# Tuning a minibinder against ribosomal protein uL6

An aspartate sits in a loop of large ribosomal subunit protein uL6 from Alphaproteobacteria, placing a negative charge beside a patch of leucines. Around it, this target offers the edge of a beta strand, helical surfaces and several lysines.

Target sequence: MSRVGLNPVNIPEGVSLALSGNKLTAKGKLGELSLKFVDEIEPSIVGDQLVVKIVNDTLNSRKLWGTFRSLAGNLVKGVHEGFTRVLDINGVGYRAAIQGQSLVLQLGYSHEINFLIPMGLTIDCPTQTEIRITGADKQLVGSVAAKIRSFRPPEKFKGKGVKYREELIARKEGKKK

Starting minibinder, 66 residues: DEDDFYLDTGFYDEDDEVVKIIKKKLIEEYGKNEKYFYIQEVKDDFAIVNVNYKGKIEIEILKLNQ

This is the structural model for those sequences.
Amino acid sequence: MSRVGLNPVNIPEGVSLALSGNKLTAKGKLGELSLKFVDEIEPSIVGDQLVVKIVNDTLNSRKLWGTFRSLAGNLVKGVHEGFTRVLDINGVGYRAAIQGQSLVLQLGYSHEINFLIPMGLTIDCPTQTEIRITGADKQLVGSVAAKIRSFRPPEKFKGKGVKYREELIARKEGKKK
Amino acid sequence: DEDDFYLDTGFYDEDDEVVKIIKKKLIEEYGKNEKYFYIQEVKDDFAIVNVNYKGKIEIEILKLNQ
Repeated sequence: MSRVGLNPVNIPEGVSLALSGNKLTAKGKLGELSLKFVDEIEPSIVGDQLVVKIVNDTLNSRKLWGTFRSLAGNLVKGVHEGFTRVLDINGVGYRAAIQGQSLVLQLGYSHEINFLIPMGLTIDCPTQTEIRITGADKQLVGSVAAKIRSFRPPEKFKGKGVKYREELIARKEGKKK
Repeated sequence: DEDDFYLDTGFYDEDDEVVKIIKKKLIEEYGKNEKYFYIQEVKDDFAIVNVNYKGKIEIEILKLNQ
């Protein structure tokens, strides 16, 4: 099974890709992202598809190919439709709000937590117990979501804390979603 | 705290040896700059790093074993 040129990335309407040297830049309605390629991996734009190829087939290049193909796909999806992670807060008196450029959390500590929103992301709180993180860069959205959750992860028995909406702790008792 | 060098180590401990390697490589590549760096993920042989300049994000892979 050859990995050279397999599984191209489709370029939807409204997304433009440009290659300059080893740098792929994607522009879409949600912004602009760039991906810097390494010598082992060669991108090319063929029609309405982005093809990611291995230059020299080695074990290391095969590992890198998978990563770059995934990053390239996420680059295109990110600028086109974006990525969103939602966090839910469980616990009496626990809440979140946006104040200026910061997410302010009351999680039962003796102090508030002030989290400066990184450039390139939008964070809002549809309710006091919901944190919605949106951005074009999937990894940044995921990492920031994980950081915010880490301020008070869900406790094992009552589930108080900050959790991903889709977390697999199914049979939780408590308030409606 | 290398003057104007800003690295957010994200989920990783800033005292980890791999983080020190990543920081050294970024300083060697970019020097003093106005960019914000964020460690997105560390794999066995490489790290994925966000290079953020005024909200424009460039994703870079740093080889760790060279």

That aspartate, target D137, initially forms hydrogen bonds with binder Q40 and N50. The binder's fourth strand pairs with the backbone of target S34 and K36, while its second and third strands lie against the target's helices.

Each step tries one binder mutation on the working design, the best version so far. All structures and binding effects here come from calculation, not experiment.

## 1. F to L at position 11

Binder F11 lies in a loop and has no steady contact with the target. With leucine, predicted binding is about the same. The new side chain finds no lasting partner either, which probably explains the indifference. The working design keeps F11.

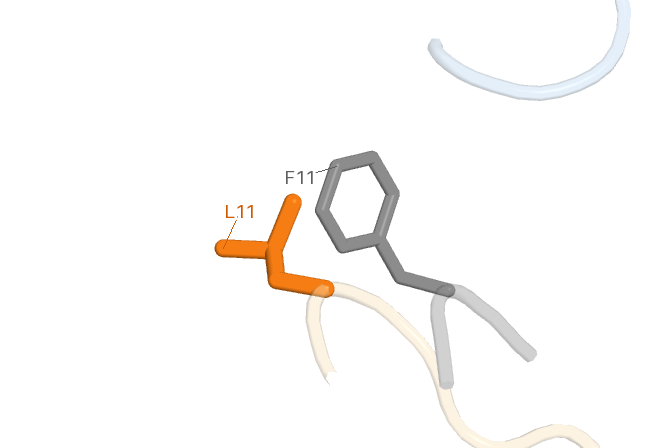
F to L at position 11, with the old side chain gray and the new one orange; target residues, blue in close-ups, are too distant to appear here. These views use one predicted model apiece and draw its polar contacts as dashes; the text follows the consensus of the predictions, so the two can differ.

## 2. K to Y at position 43

From another loop, binder K43 hydrogen-bonds to target T67. Tyrosine makes the modelled interaction much weaker and is discarded. The variant cannot be placed reliably on the target, so any explanation is tentative: a rigid ring may not fit where a flexible lysine does.

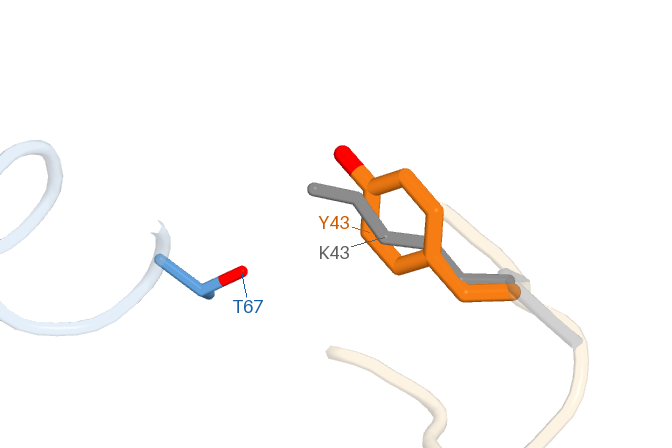
K to Y at position 43, overlaid on the earlier pose beside target T67.

## 3. N to L at position 50

Binder N50, on the third strand, hydrogen-bonds to target D137. The mutation is expected to hurt, so asparagine stays. Leucine touches target L140 but cannot bond to the aspartate, suggesting that the added nonpolar contact does not repay the loss of a polar partner.

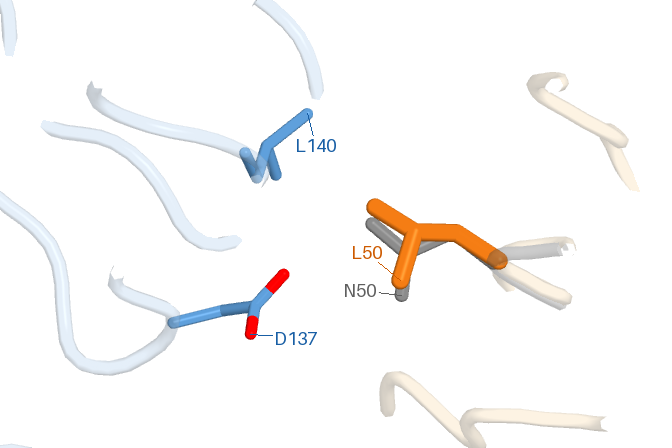
N to L at position 50, with target D137 and L140.

## 4. I to V at position 59

On the fourth strand, binder I59 makes backbone hydrogen bonds with target S34 and K36 and rests against target L35. Predicted binding is much weaker with valine, which is dropped. No dependable bound arrangement emerges. Valine is only one carbon smaller, so the strand pairing may rely on closely fitted side-chain packing.

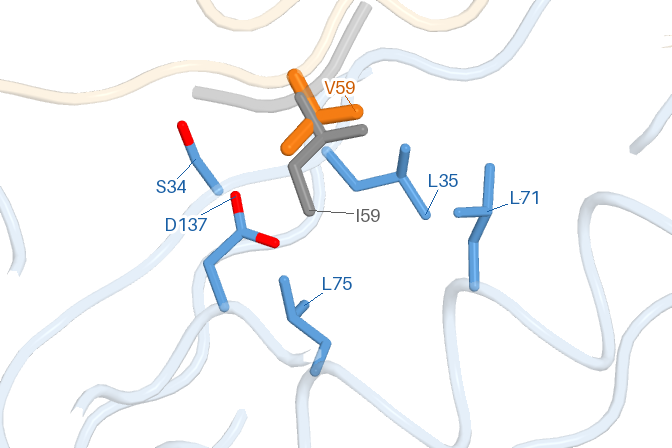
I to V at position 59, with target S34, L35, L71, L75 and D137.

## 5. G to M at position 55

Binder G55, in a loop, just grazes target M119 and G120. Methionine is expected to hurt greatly and is not kept. The variant's placement is uncertain. The loop may need a backbone shape that favors glycine, or may lack room for a long side chain.

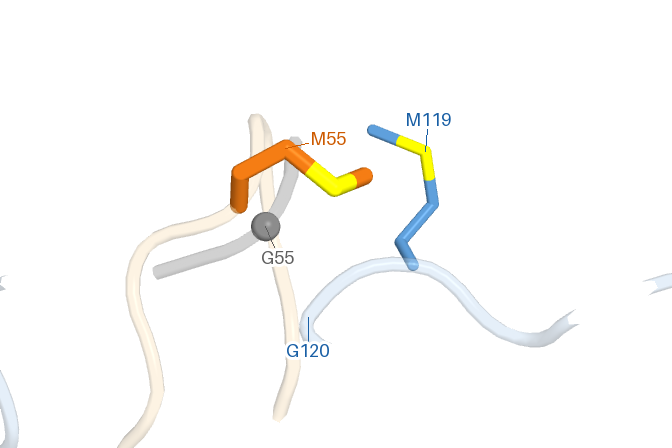
G to M at position 55, overlaid on the earlier pose near target M119 and G120.

## 6. E to Y at position 58

Binder E58, on the fourth strand, lies against target K23, S34 and K36, forming a salt bridge with the first. The modelled interaction gets much weaker, and glutamate remains. Tyrosine's contacts cannot be read with confidence, but a bulky neutral ring plausibly suits these lysines less well than a carboxylate.

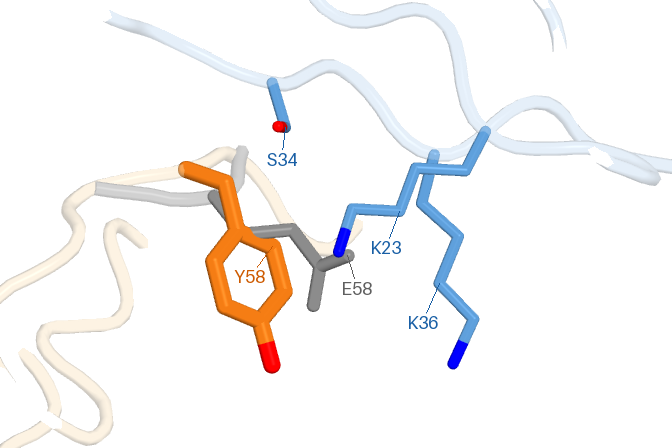
E to Y at position 58, overlaid on the earlier pose with target K23, S34 and K36.

## 7. F to M at position 46

From the third strand, binder F46 presses against L64 and T67 on a target helix. Predicted binding is weaker with methionine, so it is set aside. It touches the same residues, while binder E41 gains a hydrogen bond to target Q139 and binder K43 loses its bond to target T67. The flat ring may cover this helix better than a flexible chain.

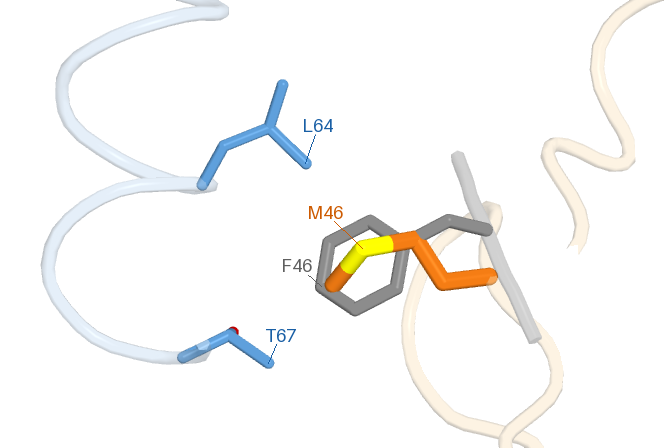
F to M at position 46, with target L64 and T67.

## 8. Y to F at position 38

Binder Y38, on the second strand, meets L140 and S143 on another target helix. Removing its hydroxyl leaves the modelled interaction essentially unchanged. Phenylalanine keeps both contacts, so the ring seems to do most of the work at this stage. Tyrosine stays.

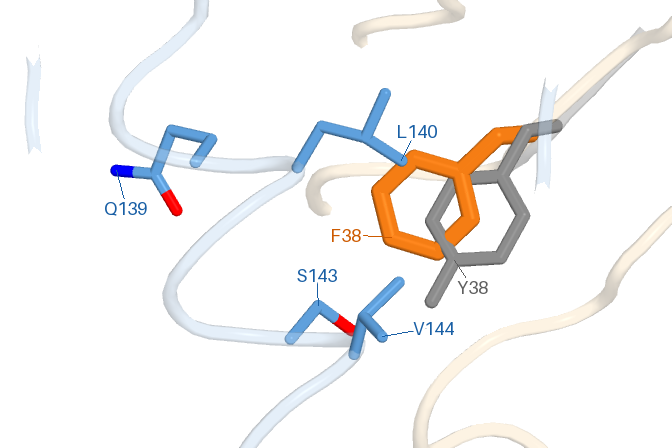
Y to F at position 38, with target Q139, L140, S143 and V144.

## 9. I to L at position 59

This step returns to binder I59, which touches target L35 and pairs with target S34 and K36. The modelled interaction gets weaker, and leucine is not adopted. Its bound position is unresolved. Leucine has the same size as isoleucine but branches differently, which suggests that shape matters alongside volume.

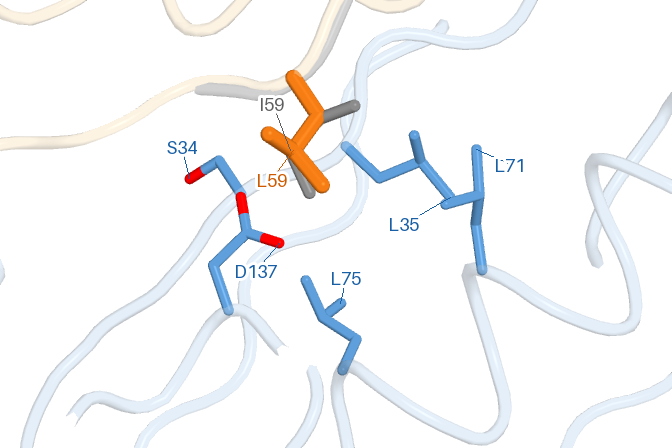
I to L at position 59, with target S34, L35, L71, L75 and D137.

## 10. N to E at position 52

Binder N52, on the third strand, hydrogen-bonds to the backbone of target M119. With glutamate, predicted binding is much weaker, so N52 is retained. There is no trustworthy complex to inspect. Glutamate cannot donate a hydrogen bond as asparagine can, and its charge may be unwelcome near target D137.

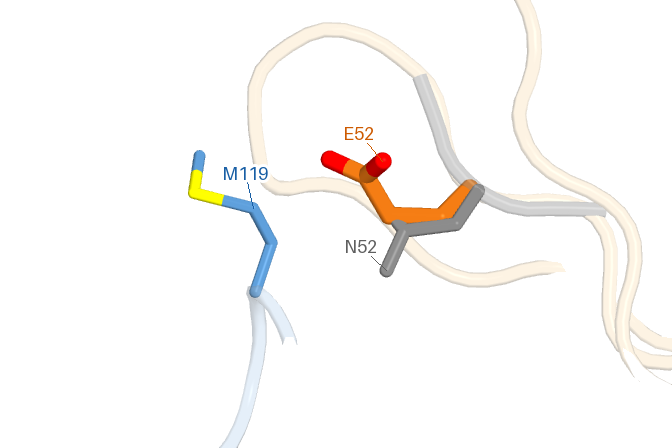
N to E at position 52, overlaid on the earlier pose beside target M119.

## 11. I to Q at position 57

Binder I57, on the fourth strand, touches target L33 and D137 and pairs with the backbone of target S34. The modelled interaction gets stronger, and Q57 enters the working design.

Glutamine keeps the backbone pairing and the contact with target L33, and meets target G120 in place of D137. Elsewhere, binder Y36 reaches target M119, while binder Y38 gains contact with target P118 and a hydrogen bond to target S143. Binder K43 loses its bond to target T67, and binder E58 its salt bridge to target K23. A polar residue may suit the aspartate's surroundings better, though the gain could also come from this wider resettling.

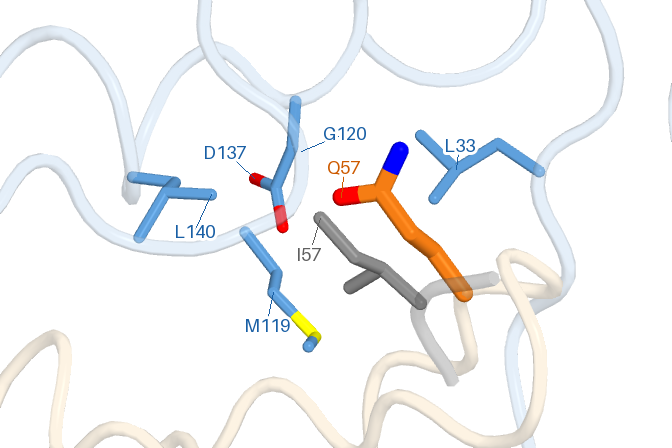
I to Q at position 57, with target L33, M119, G120, D137 and L140.

## 12. F to L at position 11

In the current working design, binder F11 rests against target A146 and S150. Leucine is now expected to help and is carried forward. It touches target A146 and K147, perhaps fitting that surface more comfortably than the ring. The same mutation makes no difference in step 1, where the residue has no steady contact, so a neutral mutation can merit another try once the interface shifts.

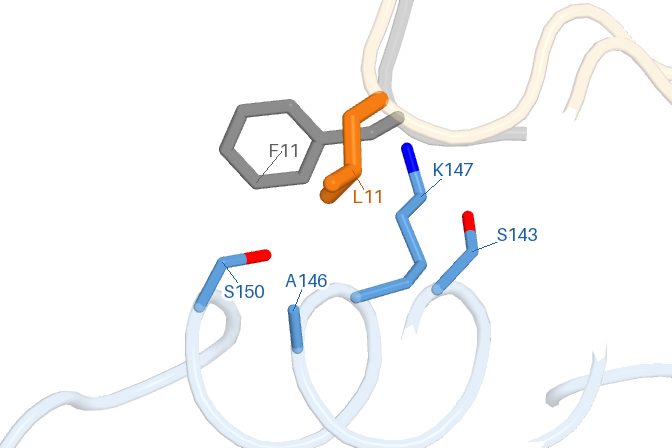
F to L at position 11, with target S143, A146, K147 and S150.

## 13. I to A at position 59

Binder I59 now contacts target L33, L35 and D137 while still pairing with target S34 and K36. Alanine makes predicted binding much weaker and is rejected. The model cannot settle how this variant docks. As with valine, the likely cost is lost packing beside the paired strands.

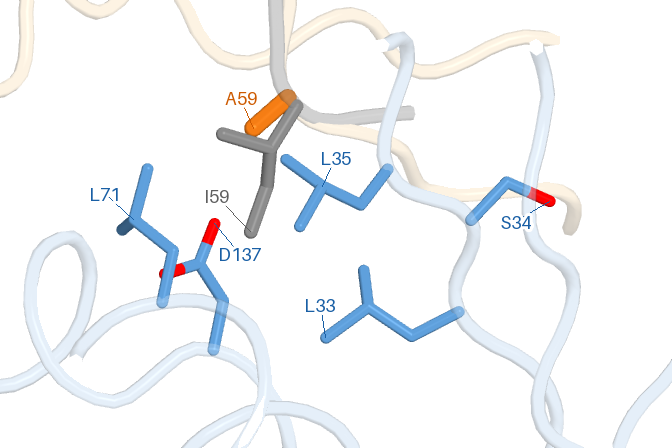
I to A at position 59, overlaid on the earlier pose with target L33, S34, L35, L71 and D137.

## 14. G to W at position 10

Binder G10, a loop residue, only brushes target K147. The modelled interaction gets much weaker with tryptophan, so glycine stays. The new contacts are uncertain, but so large a side chain could crowd the target helix or distort the binder loop.

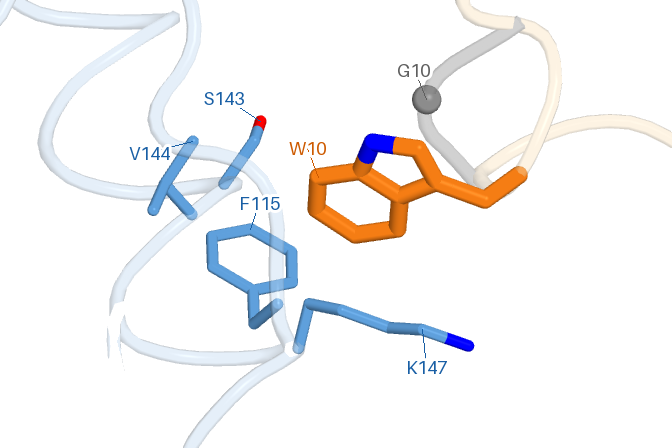
G to W at position 10, with target F115, S143, V144 and K147.

## 15. Q to T at position 40

Binder Q40, on the second strand, hydrogen-bonds to target D137 and touches target Q139 and L140. Predicted binding is stronger, and T40 joins the working design. Threonine keeps the latter contacts but gives up the hydrogen bond, so contacts alone do not explain the gain. Its preference for beta strands may steady the sheet.

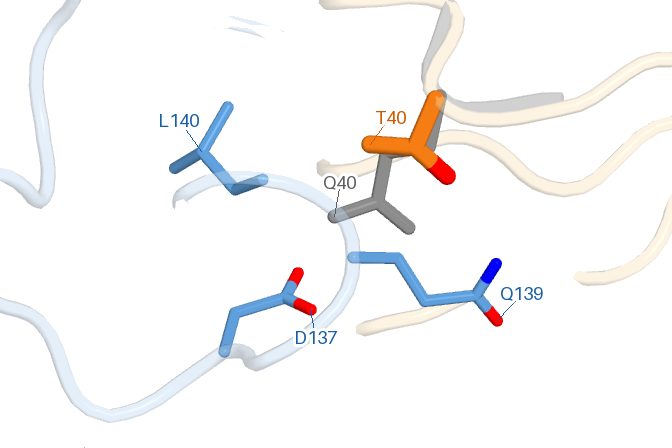
Q to T at position 40, with target D137, Q139 and L140.

## 16. N to H at position 50

Binder N50 still hydrogen-bonds to target D137. Histidine is expected neither to help nor to hurt, so asparagine remains. The ring preserves the bond and leans on target D137 and L140, while binder Q57 loses touch with target G120. Together with step 3, this suggests that hydrogen bonding matters more here than extra packing.

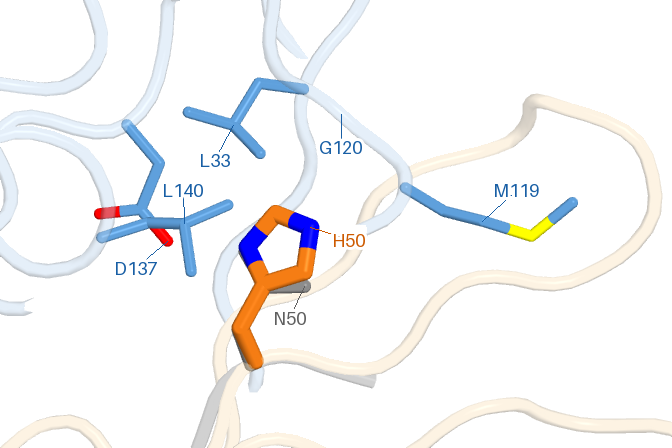
N to H at position 50, with target L33, M119, G120, D137 and L140.

## The resulting design

The best design carries I to Q at position 57, F to L at position 11 and Q to T at position 40. Its predicted binding is much stronger than that of the starting design, and its interface is modelled with confidence.

Final sequence: DEDDFYLDTGLYDEDDEVVKIIKKKLIEEYGKNEKYFYITEVKDDFAIVNVNYKGKQEIEILKLNQ

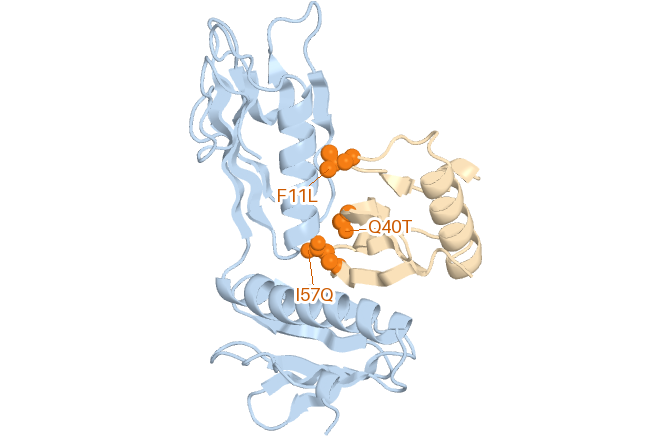
The final complex, with the target pale blue, the binder pale orange and the mutated side chains as orange spheres.

## What this target wants from a binder

The predictions favor a binder strand paired with target S34 and K36, with isoleucine at position 59 nestled among target L33, L35 and L71. On that strand they prefer glutamine to isoleucine at 57 and glutamate to tyrosine at 58. Near target D137, they favor a hydrogen-bonding side chain at binder position 50, asparagine at 52 and compact threonine at 40.

Against the target's helices, the models favor aromatic rings at binder positions 38 and 46, and leucine at 11 once that loop is engaged. Salt bridges also link binder D8, D45 and K63 to target K147, K63 and E40 respectively, and binder E29 and E60 to target K36, though no step tests them.

The predictions argue against shrinking or reshaping binder I59, replacing the loop glycines at 10 and 55 with large residues, and placing tyrosine at 43, a purely nonpolar side chain at 50 or glutamate at 52.